The binder covers a largely hydrophobic surface of Alba, an archaeal DNA/RNA-binding protein. The surface spans two helices and extends onto a neighbouring strand and a lysine-bearing loop. An 89-residue minibinder lies against it with its first two helices. All structures and outcomes described here are computed predictions, and none comes from a binding experiment.

Target sequence: MNVADNNTIFIGKKPTENYVFSTIMLFTNGASEVSIKARGMAIKRAVDVAEIVRNRMESMMKTQVKYQDIKIATEKVQREDGESNVSSIEIVLKK

Starting binder sequence: DVPEELIDLALRFMARLEASGPFLDPDDPDDVQFGRNFRLAAKFMLRNRRKFEREYQRLLARASGRGKRILRRLRRLILKEMEKIKAEQ

Folding the sequences together gives this model.
């Protein structure tokens, strides 16, 4: 069962509106929770996505969305020049 | 059930992505995720077929020549996905 994978949005390099659209689609097709995950420079985009989704779900769908959980961590990534640290975030939205 | 505004948002967004090139590249993880979302959008448009047709025609009527070509191609993709969804039921 891949419920977590089906309701998880990984923020990458695409424009913010791509991830907003993805999140709204999950909610309108039955998800009660959606997890938004991001690392490094993508963290700001994750926060933008979460806030845009919350506001659009309220205004367009009359649906209140809340922040169920926010997890912040340090992840270690391997580089050619050795190990480096990167910040990560997981934002859990619930309707 | 779904507001017409959601269908309009989905069509406008998908048309912009279609205009910038194929959005279902299996080698791009972001396009794989968007492909899943495309199927979800097709599902709610199928459930709301009359709203989908109305919003599509409204957008088509206002579009430029290039915009009309993009919207017609998008419609073919959406209808194809709808048929796949129906066949699986």
């Amino acid at each position: 069962m891949n419920v977590a994978d089906n309701n998880t949005i990984f923020i990458g390099k695409k424009p913010t509106e791509n991830y907003v659209f993805s999140t709204i689609m999950l909610f309108t097709n039955g998800a009660s929770e959606v997890s938004i995950k991001a690392r490094g420079m993508a963290i700001k985009r994750a926060v933008d996505v979460a806030e845009i989704v919350r506001n659009r779900m309220e205004s367009m769908m009359k649906t209140q969305v809340k922040y169920q959980d926010i997890k912040i961590a340090t992840e270690k990534v391997q580089r050619e020049d050795g190990e480096s640290n990167v910040s990560s975030i997981e934002i859990v939205l619930k309707k | 059930d779904v507001p017409e505004e959601l269908i309009d948002l989905a069509l406008r967004f998908m048309a912009r992505l279609e205009a910038s090139g194929p959005f279902l590249d299996p080698d791009d993880p972001d396009d794989v995720q968007f492909g899943r979302n495309f199927r979800l959008a097709a599902k709610f448009m199928l459930r709301n077929r009359r709203k989908f047709e109305r919003e599509y025609q409204r957008l088509l009527a206002r579009a430029s020549g290039r915009g009309k070509r993009i919207l017609r191609r998008l419609r073919r993709l959406i209808l194809k996905e709808m048929e796949k969804i129906k066949a699986e039921q």

Each candidate is made from the best design so far and compared with it. All mutations are in the binder.

## Candidate 1: position 9

With L9->F, predicted binding is much stronger. In the first helix, leucine rests against target M60. Phenylalanine keeps that contact and also reaches target F21, I24 and R56, suggesting that the larger ring fills a hydrophobic space between the target's helices. The mutation is carried forward.

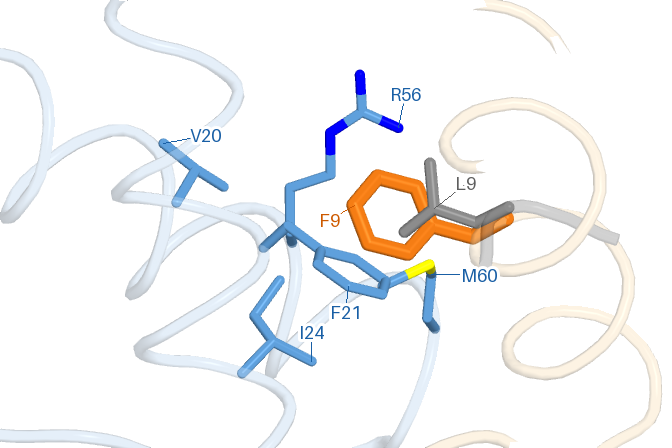
L9->F is shown with the old side chain in gray, the new one in orange, and target V20, F21, I24, R56 and M60 in blue. Throughout, dashed lines are the polar contacts of just the one model drawn; the description keeps to bonds found in a majority of the models.

## Candidate 2: position 3

P3->R is predicted to impair binding severely. Proline, in the loop before the first helix, lies against target M61, whereas arginine finds no lasting partner. Binder V2 takes up the contact with M61, but binder E5 loses target M60 and binder F44 loses target M25. A flexible, charged side chain probably suits this nonpolar edge poorly. P3 stays.

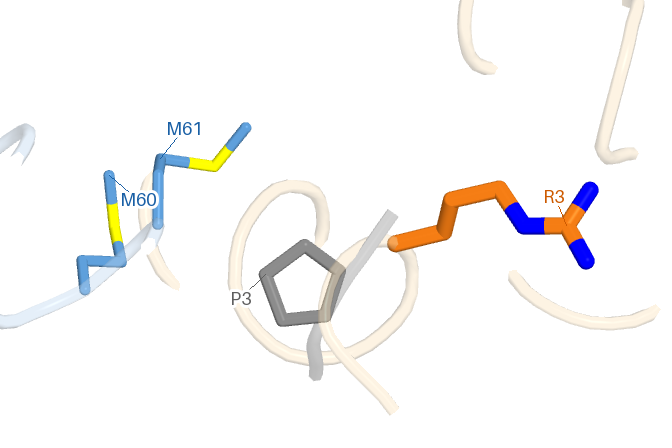
P3->R is shown beside target M60 and M61.

## Candidate 3: positions 9 and 40

The combination of F9->P and L40->I comes out far behind in the prediction. Beforehand, F9 sits among target F21, I24, R56 and M60, and L40 meets target M25 and N29. The mutant cannot be placed reliably on the target. Proline removes the aromatic ring and may distort the helix, but its effect cannot be separated from that of isoleucine. Neither is kept.

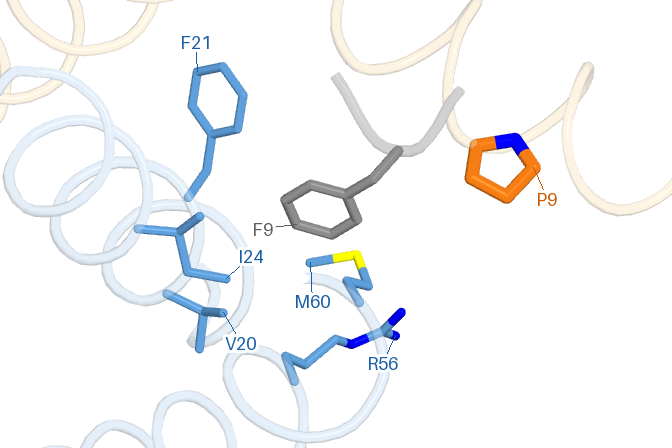
F9->P is overlaid on the earlier design's pose, with target V20, F21, I24, R56 and M60.

## Candidate 4: position 44

F44->V is expected to help. Phenylalanine in the second helix contacts target M25, while valine contacts target T28. Binder F34 gains target F21, and binder L40 gains target L26 and a backbone hydrogen bond to target N29. The smaller side chain may let the helix settle more favorably. V44 joins the best design so far.

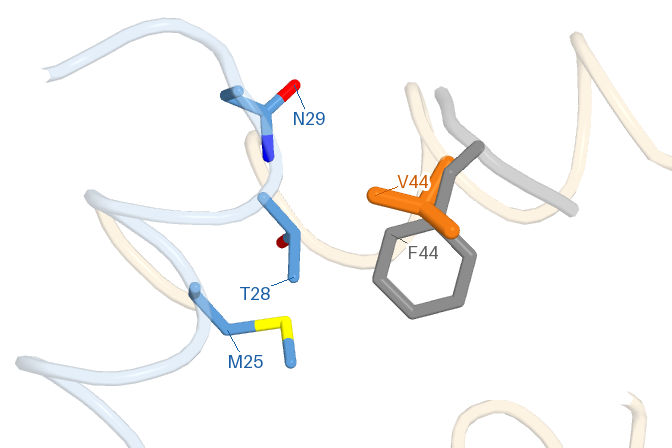
F44->V is shown with target M25, T28 and N29.

## Candidate 5: position 2

Predicted affinity is much lower with V2->L. Both valine and leucine only graze target M61 from the binder's opening loop, so the contacts do not explain the loss. Valine is retained.

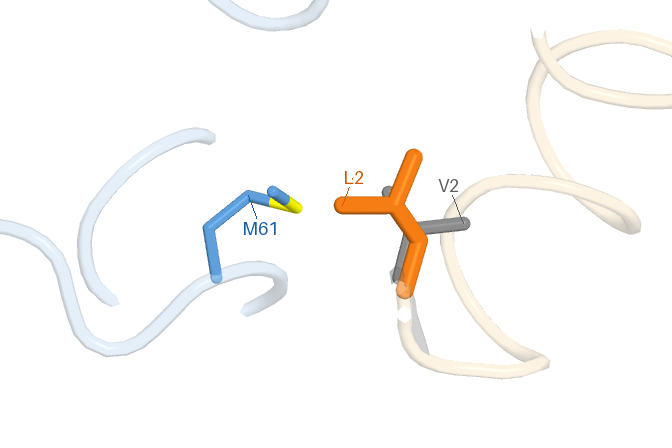
V2->L is shown next to target M61.

## Candidate 6: positions 6 and 33

Together, L6->S and Q33->S are expected to hurt greatly. L6 in the first helix covers target T28 and M61, and Q33 in the second lies against target I9. With both serines, the prediction gives no dependable binding arrangement. Short polar side chains plausibly cannot supply the same packing, although either mutation could be responsible. Both are discarded.

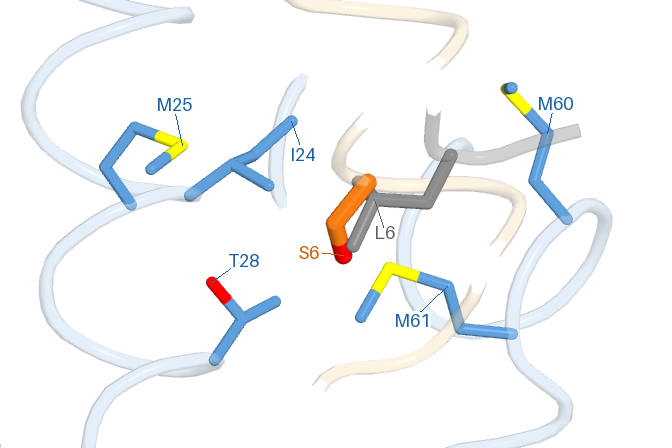
L6->S is shown with target I24, M25, T28, M60 and M61.

## Candidate 7: positions 10 and 30

A10->Y with D30->N makes predicted binding much weaker. Alanine only brushes target F21 and M25, whereas tyrosine presses on M25 and hydrogen-bonds to target T28. At position 30, asparagine stays against target Y19 and bonds to the backbone of target F10, but gives up aspartate's hydrogen bond to Y19 and its contact with target K14.

Binder L40 also loses target M25 and L26, along with its backbone hydrogen bond to target N29. Crowding by tyrosine and loss of negative charge near the lysine are both possible causes. The pair is dropped.

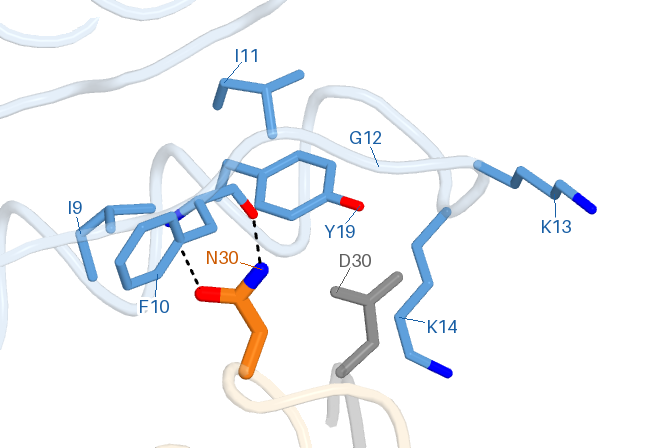
D30->N is shown with target I9 through K14 and Y19.

## Candidate 8: position 37

N37->A is predicted to improve binding. Alanine loses asparagine's hydrogen bond to target S22 but still sits against target F21 and S22. Nearby, binder A41 reaches target F21, and binder R36 meets target N6 and hydrogen-bonds to its backbone. A closer fit of the second helix may outweigh the lost bond. A37 is adopted.

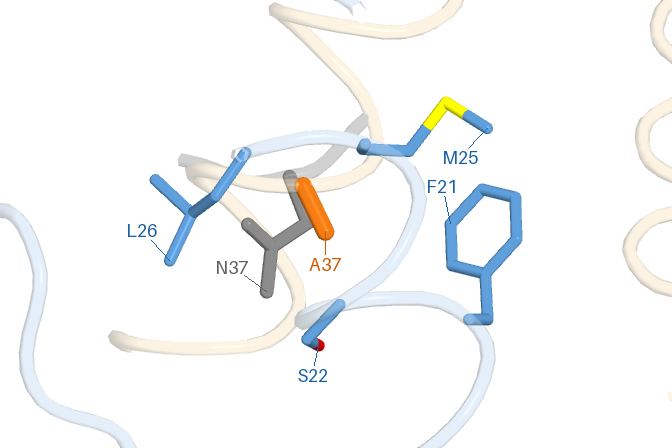
N37->A is shown with target F21, S22, M25 and L26.

## Candidate 9: position 36

R36->H leaves predicted affinity essentially unchanged. Histidine gives up arginine's packing and backbone hydrogen bond at target N6 and only skims target L26. This suggests that the interaction with N6 contributes little. The best design so far keeps R36.

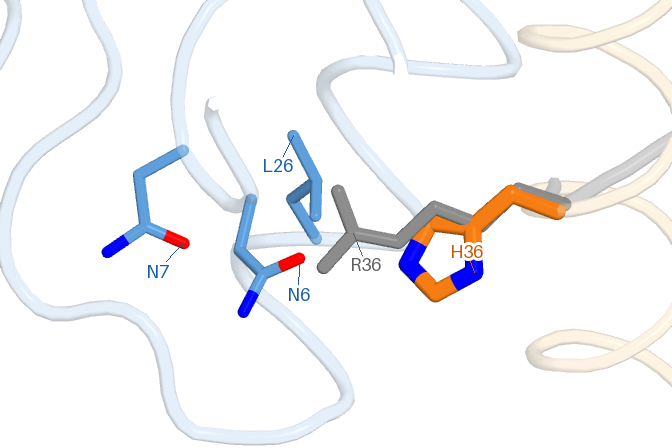
R36->H is shown near target N6, N7 and L26.

## Candidate 10: positions 13 and 18

The candidate carrying F13->V and E18->L comes out ahead in the prediction. Valine preserves phenylalanine's contacts with target E17 and F21 but not N18, while binder position 18 has no persistent target contact in either form. Binder A10 now meets target F21 and binder L17 meets target P15 and N18, although binder V44 leaves target T28.

Less bulk at position 13 may reseat the first helix, but an indirect effect of the new leucine is also possible. Both mutations are carried forward.

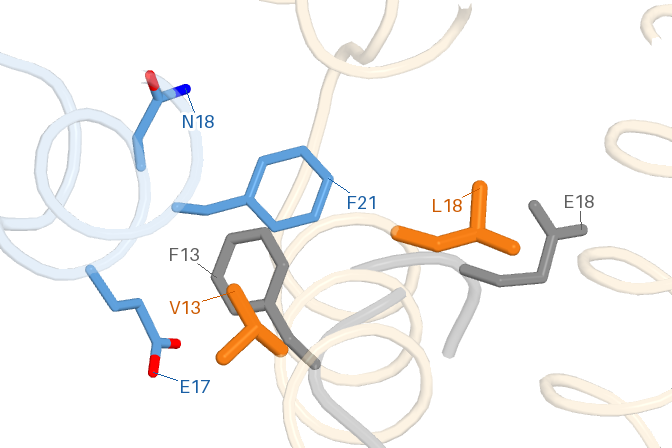
F13->V and E18->L are shown with target E17, N18 and F21.

## Candidate 11: positions 17 and 37

Predicted binding is stronger with L17->K and A37->G. Leucine lies against target P15 and N18, whereas lysine scarcely reaches N18. Likewise, alanine's packing against target F21, S22 and M25 fades to a light touch of glycine on F21 and M25. Binder D30 also loses a hydrogen bond to the backbone of target K13. These diminished contacts do not account for the gain, and neither mutation is tested alone. Both are kept.

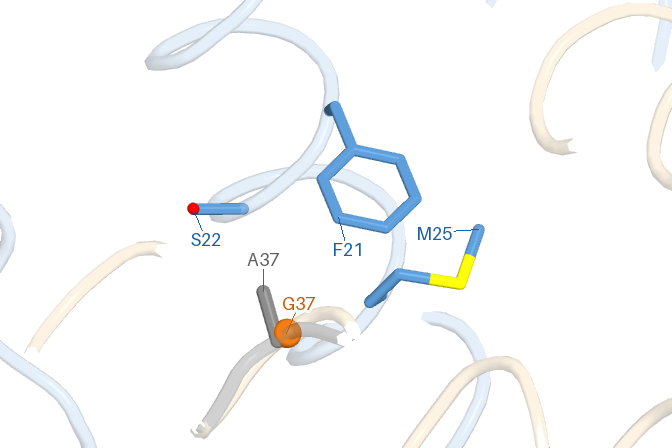
A37->G is shown facing target F21, S22 and M25.

## Candidate 12: positions 9 and 13

F9->Y plus V13->Q comes out about level in the prediction. Tyrosine retains the ring's contacts with target F21, I24, R56 and M60 and adds a hydrogen bond to the F21 backbone. Glutamine keeps valine's contact with target F21 but loses E17, and binder R16 trades its salt bridge to target E17 for a hydrogen bond to target N18. The mutations may each be neutral or may offset one another. Neither is adopted.

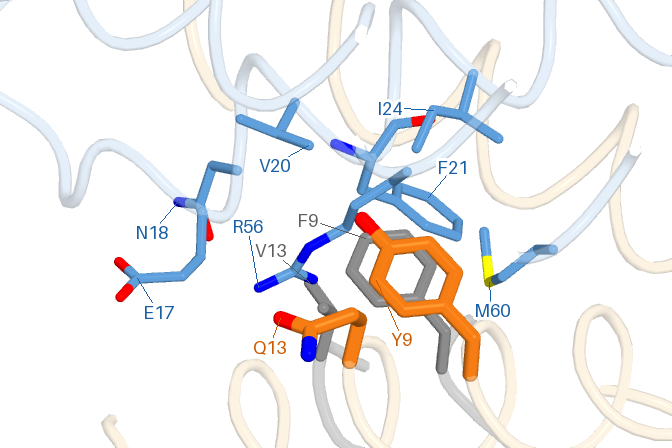
F9->Y and V13->Q are shown with target E17, N18, V20, F21, I24, R56 and M60.

## Candidate 13: positions 13 and 43

V13->P with K43->R is expected to make little difference. Proline contacts target E17 and F21 as valine does, and arginine, like lysine, hardly engages target N29. Binder F9 and A10 gain contact with target M25 without evident net benefit. Although proline often disrupts helices, the prediction tolerates it in this pairing. V13 and K43 remain.

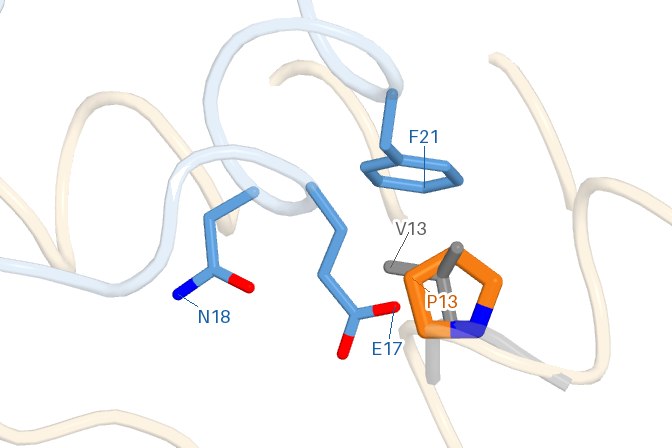
V13->P is shown beside target E17, N18 and F21.

## Candidate 14: position 47

Predicted binding is about the same with R47->L. Arginine hydrogen-bonds to target N29, while leucine makes no sustained contact. The bond lies at the edge of the interface, where competition from water may limit its value. R47 stays.

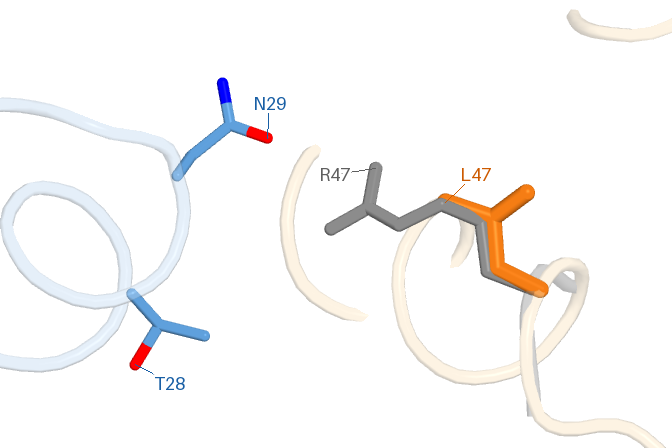
R47->L is shown with target T28 and N29.

## Candidate 15: position 34

F34->Y is predicted neither to improve nor to impair binding appreciably. Either ring rests against target N18 and F21, so the added hydroxyl appears to be accommodated. Binder K17 comes close to the similarly charged target K14, with no clear net penalty. F34 is retained.

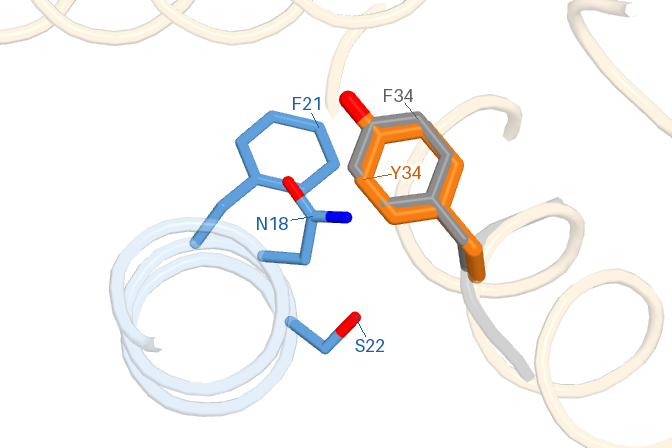
F34->Y is shown with target N18, F21 and S22.

## Candidate 16: position 36

With R36->N, predicted affinity holds roughly steady. Arginine makes only glancing contact with target N6 in this design, and asparagine is equally marginal against target L26. As with histidine, the result suggests a permissive position. The mutation is not carried forward.

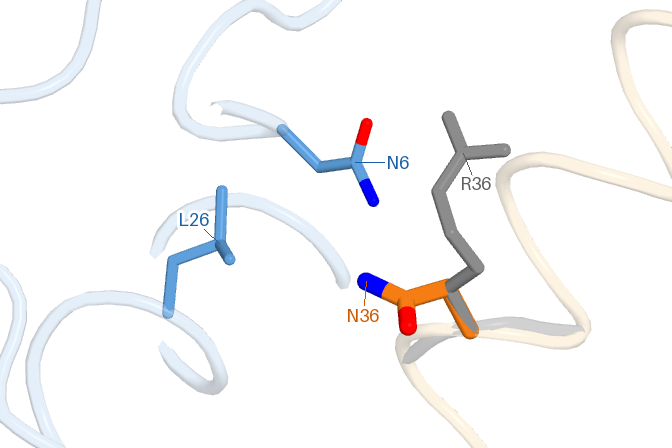
R36->N is shown near target N6 and L26.

## The resulting design and its interface

Candidate 11 is the best design overall, with predicted binding much stronger than that of the starting binder. It differs from the start by L9->F, F13->V, L17->K, E18->L, N37->G and F44->V.

Final binder sequence: DVPEELIDFALRVMARKLASGPFLDPDDPDDVQFGRGFRLAAKVMLRNRRKFEREYQRLLARASGRGKRILRRLRRLILKEMEKIKAEQ

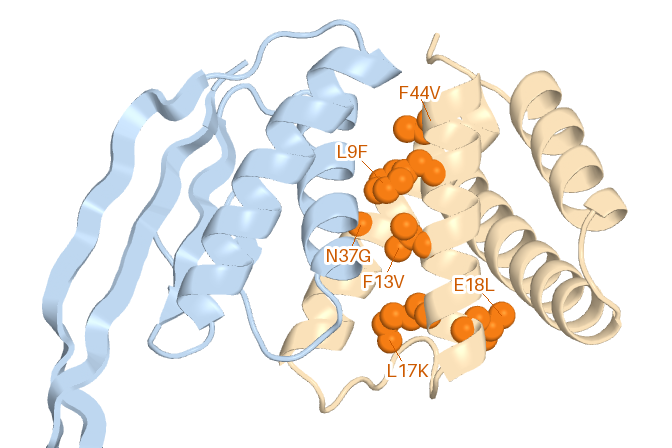
The final complex is shown with the target in pale blue, the binder in pale orange, and side chains that differ from the start as orange spheres.

The predictions favor a binder that covers the hydrophobic patch around target F21, I24, M25, M60 and M61. The clearest preference is for an aromatic ring at binder position 9, between the target's helices. Binder P3 and L6 cover the end near target M61, while L40 and either phenylalanine or tyrosine at position 34 supply packing from the second helix.

Around these residues, the predictions favor small side chains: alanine over asparagine at binder position 37, and valine over phenylalanine at 44. Glycine at 37, valine at 13 and alanine at 10 fit this pattern, though their evidence comes from paired mutations. At the polar edge, the favored design pairs binder D28 and D31 with target K14, binder D30 with target Y19, and binder Q33 with the target strand at I9 and F10. Peripheral hydrogen bonds from binder positions 36 and 47 appear dispensable.

The predictions argue against leucine at binder position 2 and arginine at 3. They also disfavor proline at 9 with isoleucine at 40, serines at both 6 and 33, and tyrosine at 10 with asparagine at 30, combinations that probably strip away or crowd the packing on which the interface rests.